The target is a nucleotidyltransferase domain-containing protein from Methanomicrobiales.

Target sequence: MTDSALSRIIDVVVRTLDPDTIILFGSRARGDAREDSDFDICVLKDGITKRRPLARKLYRALYGVGAPVELIVETPGVFVKNKDNPHLIYRDIARYGKVVYEKPHTG

Starting antibody Fv, numbered sequentially along each chain: VH: QVQLVQSGAEVKKPGSSVKVSCKASGYNFTFDYMHWVRQAPGQGLEWIGVIFVALGRTAYNQKFKGRATITADKSTSTAYMELSSLRSEDTAVYYCARLNSGVSSPPGILDVWGQGTLVTVSS VL: QIQLTQSPSSLSASVGDRVTITCSASSSVSYMYWYQQKPGKAPKAWIYKTSNLYSGVPSRFSGSGSGTDYTLTISSLQPEDFATYYCQQLGLFSGTFGGGTKVEIK

Predicted structure:
């Protein structure tokens, strides 16, 4: 089920990376997805120095999750800086994305 | 136009239950958060709980845990709040309100409210 | 879990007065949110993320604060500002309100 798959994806990403924010974007966030559509997932985490090794770690951890996932891994700062750039995916994420996880604050 | 339309006023006896509905339109109901808030006559706003519709994941004010049940029906874009074991102090106006979860409008305000549902608990 | 204490619970003021409402949290929070409510109406979004005015809110309103102490200020009170104001700690899965501050005409 779609809801079950999203829950599994969020759980894996949280356990693997301890992100600040997870955003669902693309056709599923817009509401025009087919059942077999990818889950387009943007993972924001402060303090990332190299994005590609983290993305590979996440793809490995998502193996067997039961749904196709496309990942963007980025820092919040770079995302905010680029969210209005029409040549980058960050604009689509900013316009149509839905926040599906936010890291709890301690205290 | 984003709109939340609630079910009508109800009169209930102590010990019974009430289920208030909230029909949403004009936005992507499935991937947003629906909060429930009540206000007793002459009193302040009191948060009851929330549902993330996509996952059916809920959280409740501890005061209402065990008595409140928040649900949603994606096919009708309708959220529900059920309160059991009613007492006279549960007399209040009950509101649903949407948390805007959009990225360009960072999460953080209840921007659209239903019109309110008066629930009166009396014998 | 977090408790919010608003002060004062009510105040009387004249048109043109500067009005300050405080909201104290029992533990540190990242942001504070504010709502305006008039009798018989649902609350309206007013200030989000501590200091940002919601759409349509007059510039005489401002919000500030950090940690546990937050304020809403009206620089020059107008007749349409007589209402009750609520602070809120709001997250994806939380939403505690303060007790409200009623602003009345003197």
């Amino acid at each position: 089920m779609t809801d079950s798959a999203l829950s599994r994806i969020i759980d894996v990403v949280v356990r693997t990376l301890d992100p600040d924010t997870i955003i669902l974007f693309g056709s599923r966030a817009r509401g025009d997805a087919r059942e077999d559509s990818d889950f387009d997932i943007c993972v924001l985490k402060d303090g990332i120095t190299k994005r590609r090794p983290l993305a590979r770690k996440l793809y490995r951890a998502l193996y067997g999750v039961g749904a196709p996932v496309e990942l963007i891994v980025e820092t919040p700062g770079v995302f905010v800086k680029n969210k209005d750039n029409p040549h980058l995916i960050y604009r689509d994420i900013a316009r149509y994305g839905k926040v599906v996880y936010e890291k709890p604050h301690t205290g | 136009q984003v709109q939340l339309v609630q079910s009508g006023a109800e009169v209930k006896k102590p010990g019974s239950s009430v289920k208030v509905s909230c029909k949403a339109s004009g936005y992507n109901f499935t991937f947003d958060y629906m909060h429930w808030v009540r206000q007793a006559p002459g009193q302040g706003l009191e948060w009851i709980g929330v549902i993330f519709v996509a996952l059916g994941r809920t959280a409740y004010n501890q005061k209402f845990k065990g008595r409140a049940t928040i649900t949603a029906d994606k096919s009708t874009s309708t959220a529900y709040m059920e309160l059991s074991s009613l007492r006279s102090e549960d007399t209040a106006v009950y509101y649903c309100a949407r948390l805007n979860s959009g990225v360009s409008s960072p999460p953080g305000i209840l921007d659209v409210w239903g019109q309110g549902t008066l629930v009166t608990v009396s014998s | 879990q977090i408790q919010l204490t608003q002060s004062p619970s009510s105040l009387s003021a004249s048109v043109g007065d500067r009005v300050t409402i405080t909201c104290s949290a029992s533990s540190s929070v990242s942001y504070m949110y504010w709502y305006q409510q008039k009798p018989g109406k649902a609350p309206k979004a007013w200030i989000y993320k501590t200091s940002n005015l919601y759409s349509g809110v007059p510039s005489r309103f401002s919000g500030s604060g950090s940690g546990t102490d937050y304020t809403l200020t009206i620089s020059s009170l107008q007749p349409e500002d007589f209402a009750t104001y609520y602070c809120q700690q709001l997250g994806l899965f939380s939403g505690t309100f303060g007790g409200g501050t009623k602003v009345e005409i003197k």

All structures and binding effects described here are predicted by computer, not measured in a laboratory.

What does heavy-chain S101Q do? This CDR-H3 serine makes a backbone-to-backbone hydrogen bond with target V99.

Result: The variant ranks worse than the starting design, which remains the parent sequence. Its placement on the target is uncertain, but closely paired backbones may leave too little room for glutamine.

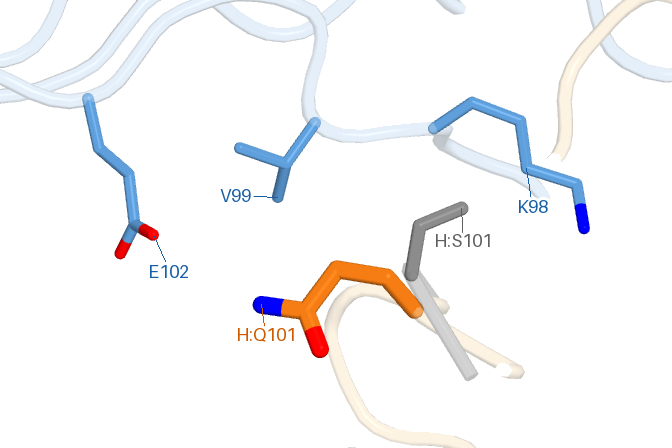
Heavy-chain S101Q near target K98, V99 and E102, with the old side chain gray, the new one orange and target residues blue. Here and below, any dashes link polar atoms that lie close in one sampled model; some don't hold up in repeat predictions, and the text doesn't count them.

How about heavy-chain S101W, which puts an aromatic side chain at the same contact with target V99?

Result: Predicted affinity is far lower, and no reliable binding geometry emerges. Tryptophan's rigid double ring could hold the backbones apart.

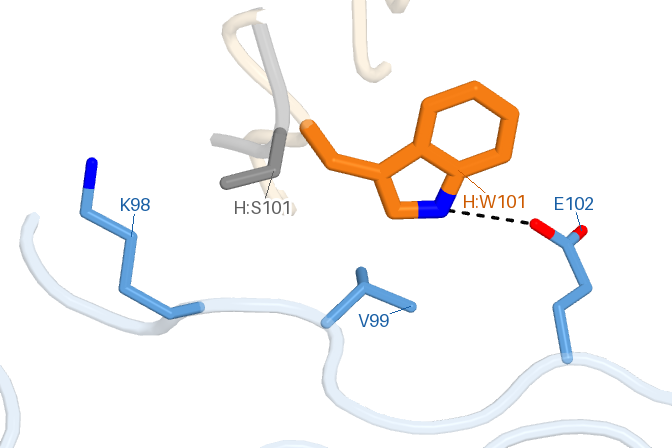
Heavy-chain S101W beside target K98, V99 and E102.

And heavy-chain S101L, with a branched, nonpolar side chain next to target V99?

Result: This swap is predicted to diminish binding greatly. The contacts cannot be read with confidence, but glutamine, tryptophan and leucine are all larger than serine, which suggests a size limit.

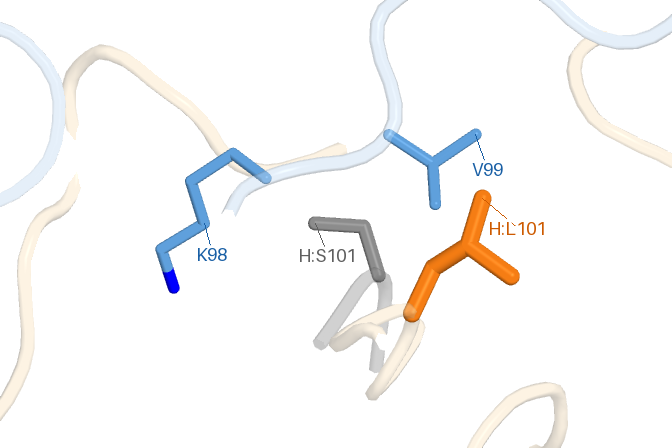
Heavy-chain S101L with target K98 and V99.

What happens when heavy-chain L55N is paired with light-chain S30Y? The CDR-H2 leucine rests against target helix residues L6 and S7, while the CDR-L1 serine grazes target H105.

Result: Predicted binding is about unchanged, and neither swap is kept. The asparagine hydrogen-bonds to target S7, the tyrosine lies against target H105, and heavy-chain F52 gains contact with target L6. These gains may only offset the loss of leucine's packing.

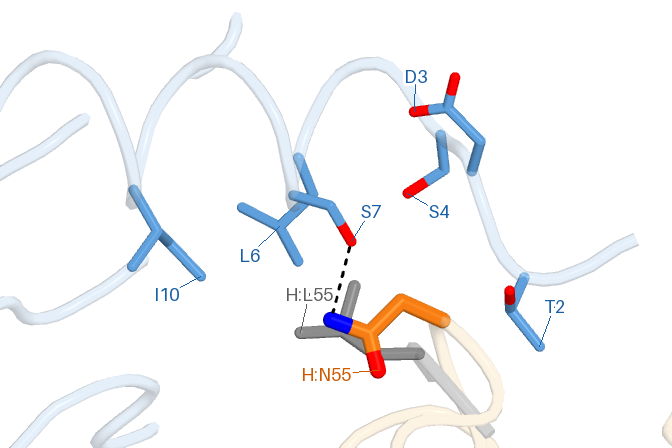
Heavy-chain L55N near target D3, L6, S7 and I10.

How does heavy-chain F52V fare? This CDR-H2 phenylalanine presses against V100 on a target strand.

Result: The variant ranks far worse and cannot be placed reliably. Valine is also hydrophobic, but probably lacks the ring's reach and broad surface.

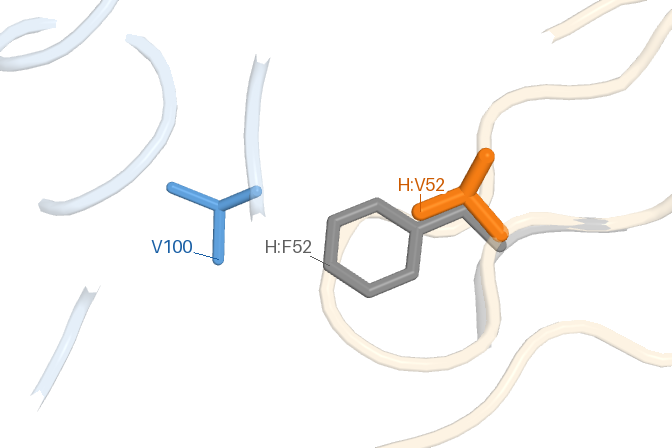
Heavy-chain F52V, laid onto the parent's pose beside target V100.

What about heavy-chain L55H, replacing the leucine against target L6 and S7 with a polar ring?

Result: It is predicted to bind more weakly. There is no dependable structure to explain why, though histidine may fit awkwardly against the helix.

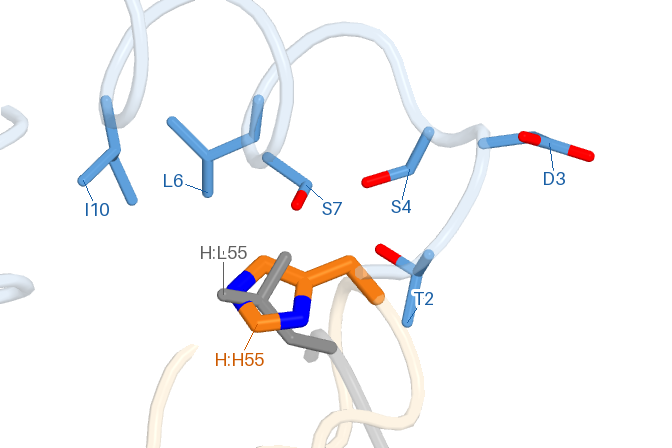
Heavy-chain L55H alongside target D3, L6, S7 and I10.

What do heavy-chain G102N and G108N do together? Both sit in CDR-H3, where G102 only brushes target G97 and G108 has no consistent target contact.

Result: The pair is predicted to boost binding greatly, and both swaps enter the parent sequence. Heavy-chain N102 hydrogen-bonds to the backbone of target R95, and heavy-chain N108 to target E102. The amides supply bonding groups that glycine lacks, and replacing glycines may also steady the loop. This variant alone cannot divide the credit.

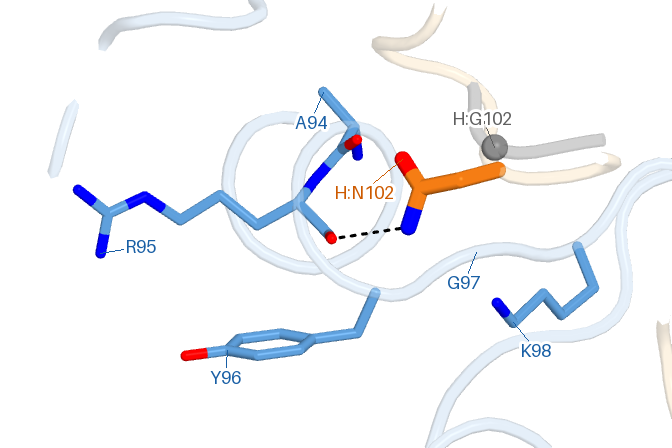
Heavy-chain G102N with target residues A94 through K98.

What if heavy-chain N102G removes the side chain bonded to target R95, leaving heavy-chain N108 in place?

Result: The reversal is computed to be unfavorable, so N102 stays. Glycine merely skims target G97 and K98. This isolates a contribution from N102, probably through its hydrogen bond.

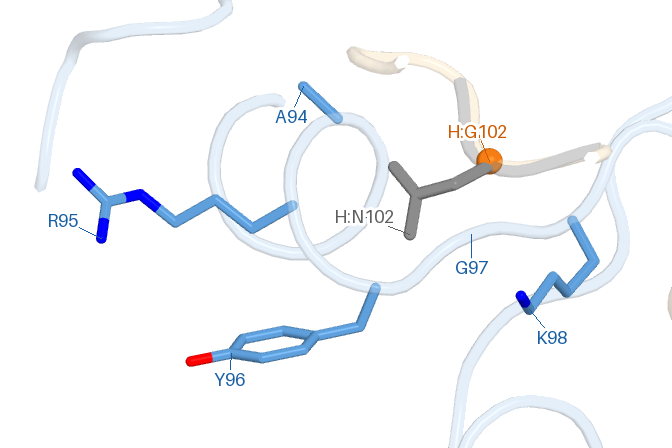
Heavy-chain N102G near target R95, G97 and K98.

How do heavy-chain F52I and N108D behave as a pair? The phenylalanine contacts target V100, and the asparagine hydrogen-bonds to target E102.

Result: Predicted affinity is much lower, with the binding geometry unresolved. Isoleucine may be a poor substitute for the ring, and aspartate's negative charge could repel target E102. Either or both could be responsible.

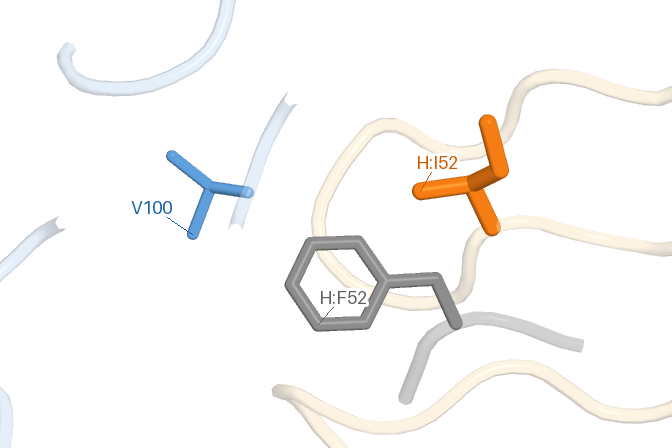
Heavy-chain F52I next to target V100.

What comes of heavy-chain S101D with light-chain L92W? The serine pairs with target V99, while the CDR-L3 leucine lies against target Y101 and E102.

Result: This combination ranks far worse and yields no trustworthy pose. Aspartate fits the pattern of larger residues faring poorly at heavy-chain position 101, though its charge or the bulky tryptophan could also matter.

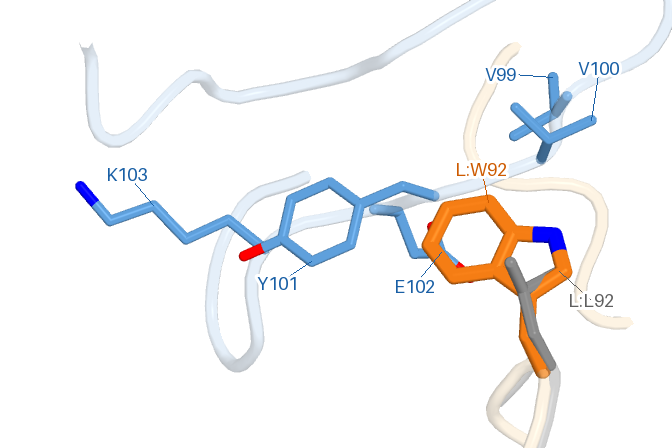
Light-chain L92W, overlaid on the parent's pose with target residues V99 through K103.

What about heavy-chain L55S plus V103I? In the current parent, the leucine touches target D3, L6 and S7. The CDR-H3 valine nestles among target I23, F79, A94 and G97, and shares a backbone hydrogen bond with G97.

Result: The variant is predicted to bind much more weakly, and its contacts are uncertain. Isoleucine might overfill the valine's hydrophobic niche, or serine might give up useful helix packing.

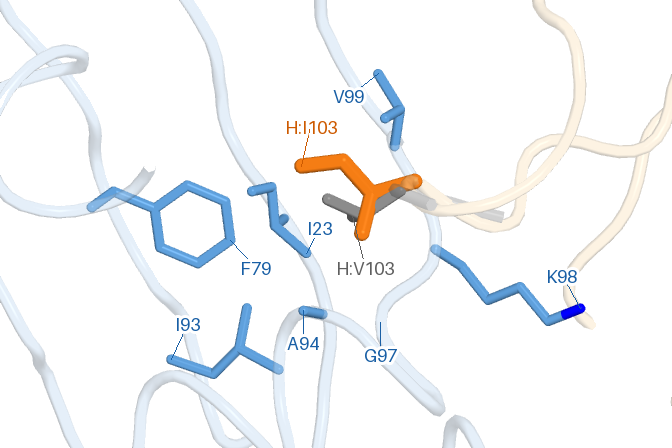
Heavy-chain V103I among target I23, F79, A94 and G97.

How does heavy-chain N102G play out alongside light-chain G91R? The asparagine bonds to the backbone of target R95, and the CDR-L3 glycine just reaches target E102.

Result: Together they rank worse. The arginine hydrogen-bonds to the backbone of target K103 and leans on target H105, while heavy-chain G102 only grazes target G97 and V99. The added contacts apparently do not make up for losing the asparagine.

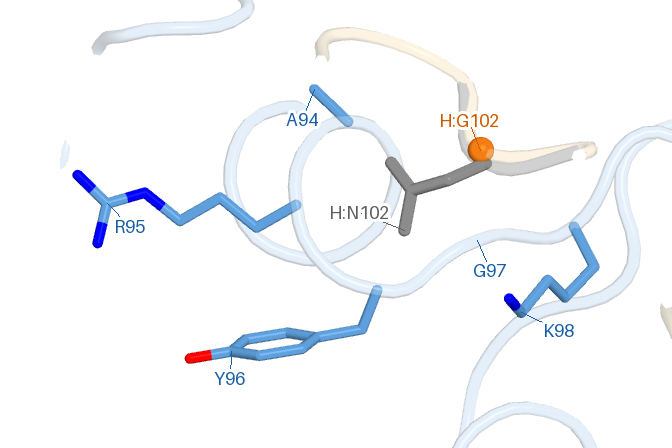
Heavy-chain N102G beside target residues A94 through K98.

What is the effect of light-chain Y31P? This CDR-L1 tyrosine rests on G107, the target's last residue.

Result: The swap is predicted to diminish binding. Proline makes no lasting target contact, so lost packing is a likely cause, perhaps along with a change in loop shape.

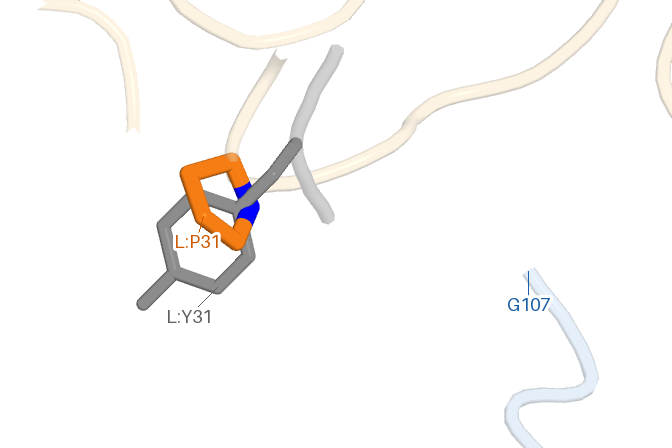
Light-chain Y31P with target G107.

Where does heavy-chain L55T land? It replaces the leucine touching target D3, L6 and S7 with a shorter side chain bearing a hydroxyl.

Result: Predicted affinity is higher, and T55 joins the parent sequence. Threonine still sits against target L6 and S7. No new contact explains the gain, but a compact, partly polar residue may suit this mixed surface.

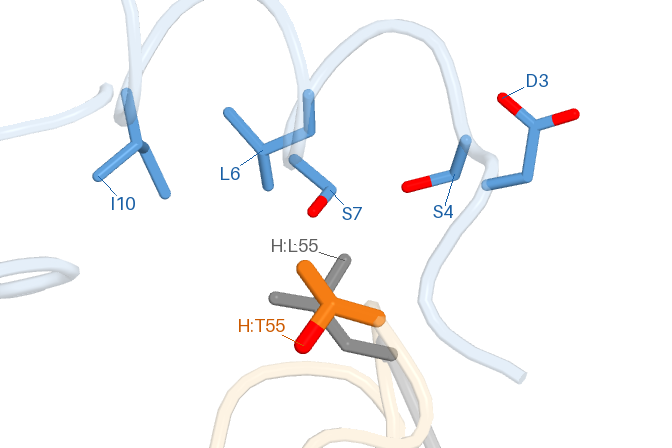
Heavy-chain L55T near target D3, L6, S7 and I10.

What follows from heavy-chain S101F with light-chain V29M? The serine bonds to target V99 through its backbone, while the CDR-L1 valine has no regular target contact.

Result: The pair is computed to be highly unfavorable, with no well-defined complex. Crowding by phenylalanine would match the other swaps of this serine, although methionine's effect is not isolated.

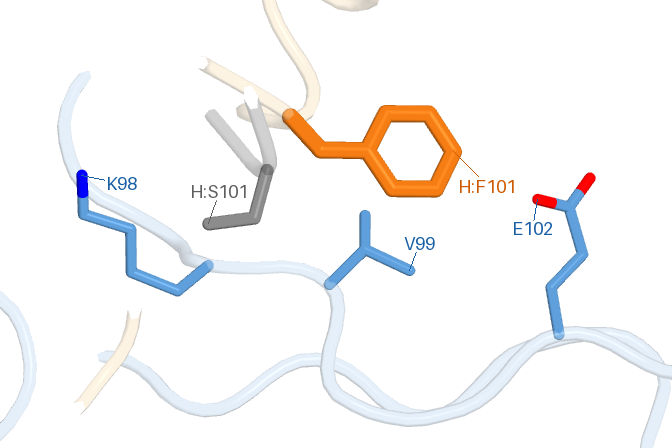
Heavy-chain S101F alongside target K98, V99 and E102.

What does heavy-chain V53P change? This CDR-H2 valine follows heavy-chain F52 and makes no persistent target contact.

Result: The variant is predicted to bind more tightly and becomes the parent sequence. Proline has no steady hold on the target either, so contacts do not explain the gain. Its restricted backbone might favor the loop's bound shape.

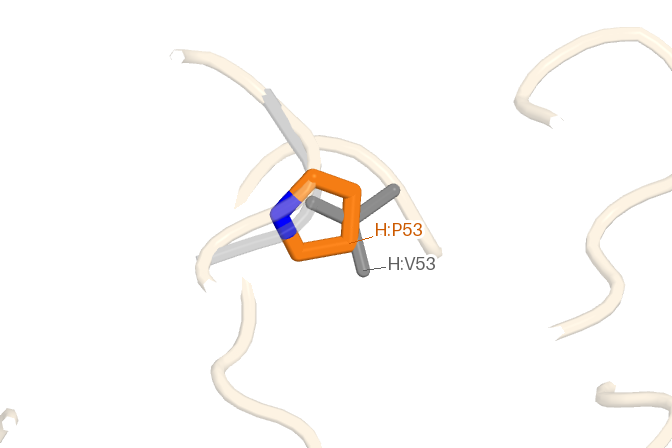
Heavy-chain V53P, with no target residue close enough to draw.

The best design overall carries heavy-chain V53P, L55T, G102N and G108N, with the light chain unchanged. It ranks far better than the start, and its interface is predicted with confidence.

Final sequence: VH: QVQLVQSGAEVKKPGSSVKVSCKASGYNFTFDYMHWVRQAPGQGLEWIGVIFPATGRTAYNQKFKGRATITADKSTSTAYMELSSLRSEDTAVYYCARLNSNVSSPPNILDVWGQGTLVTVSS VL: QIQLTQSPSSLSASVGDRVTITCSASSSVSYMYWYQQKPGKAPKAWIYKTSNLYSGVPSRFSGSGSGTDYTLTISSLQPEDFATYYCQQLGLFSGTFGGGTKVEIK

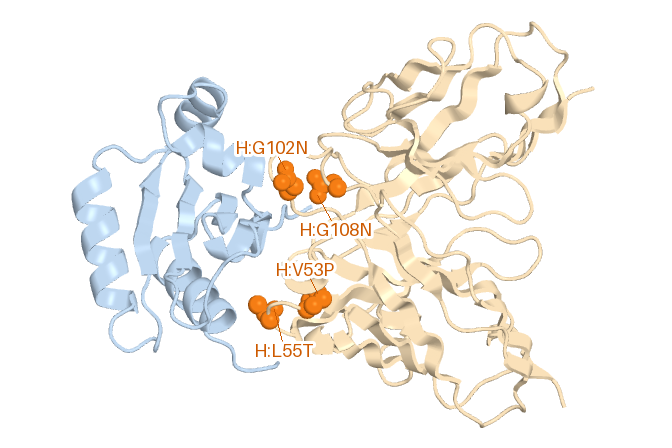
The whole final complex, with the target pale blue, the binder pale orange and side chains that differ from the start as orange spheres.

What does this target want from a binder? The predictions favor a CDR-H3 that lies backbone to backbone with it, pairing heavy-chain S101, V103 and S104 with target V99, G97 and A94, respectively. They favor a small serine at heavy-chain 101 and an asparagine at 102 to reach the backbone of target R95. Heavy-chain V103 fills the hydrophobic niche by target I23 and F79, and heavy-chain N108 bonds to target E102, though neither position is varied alone.

In CDR-H2, the predicted preference is for aromatic F52 against target V100, proline at 53, and compact T55 against target L6 and S7. Elsewhere, heavy-chain F31 covers target L24 and K98, heavy-chain Y33 bonds to the backbone of target V99 and V100, and light-chain L92 meets target Y101 and E102.

The predictions argue against enlarging heavy-chain S101, trading heavy-chain F52 for a smaller aliphatic residue, returning heavy-chain N102 to glycine, or placing histidine at heavy-chain 55 or proline at light-chain 31.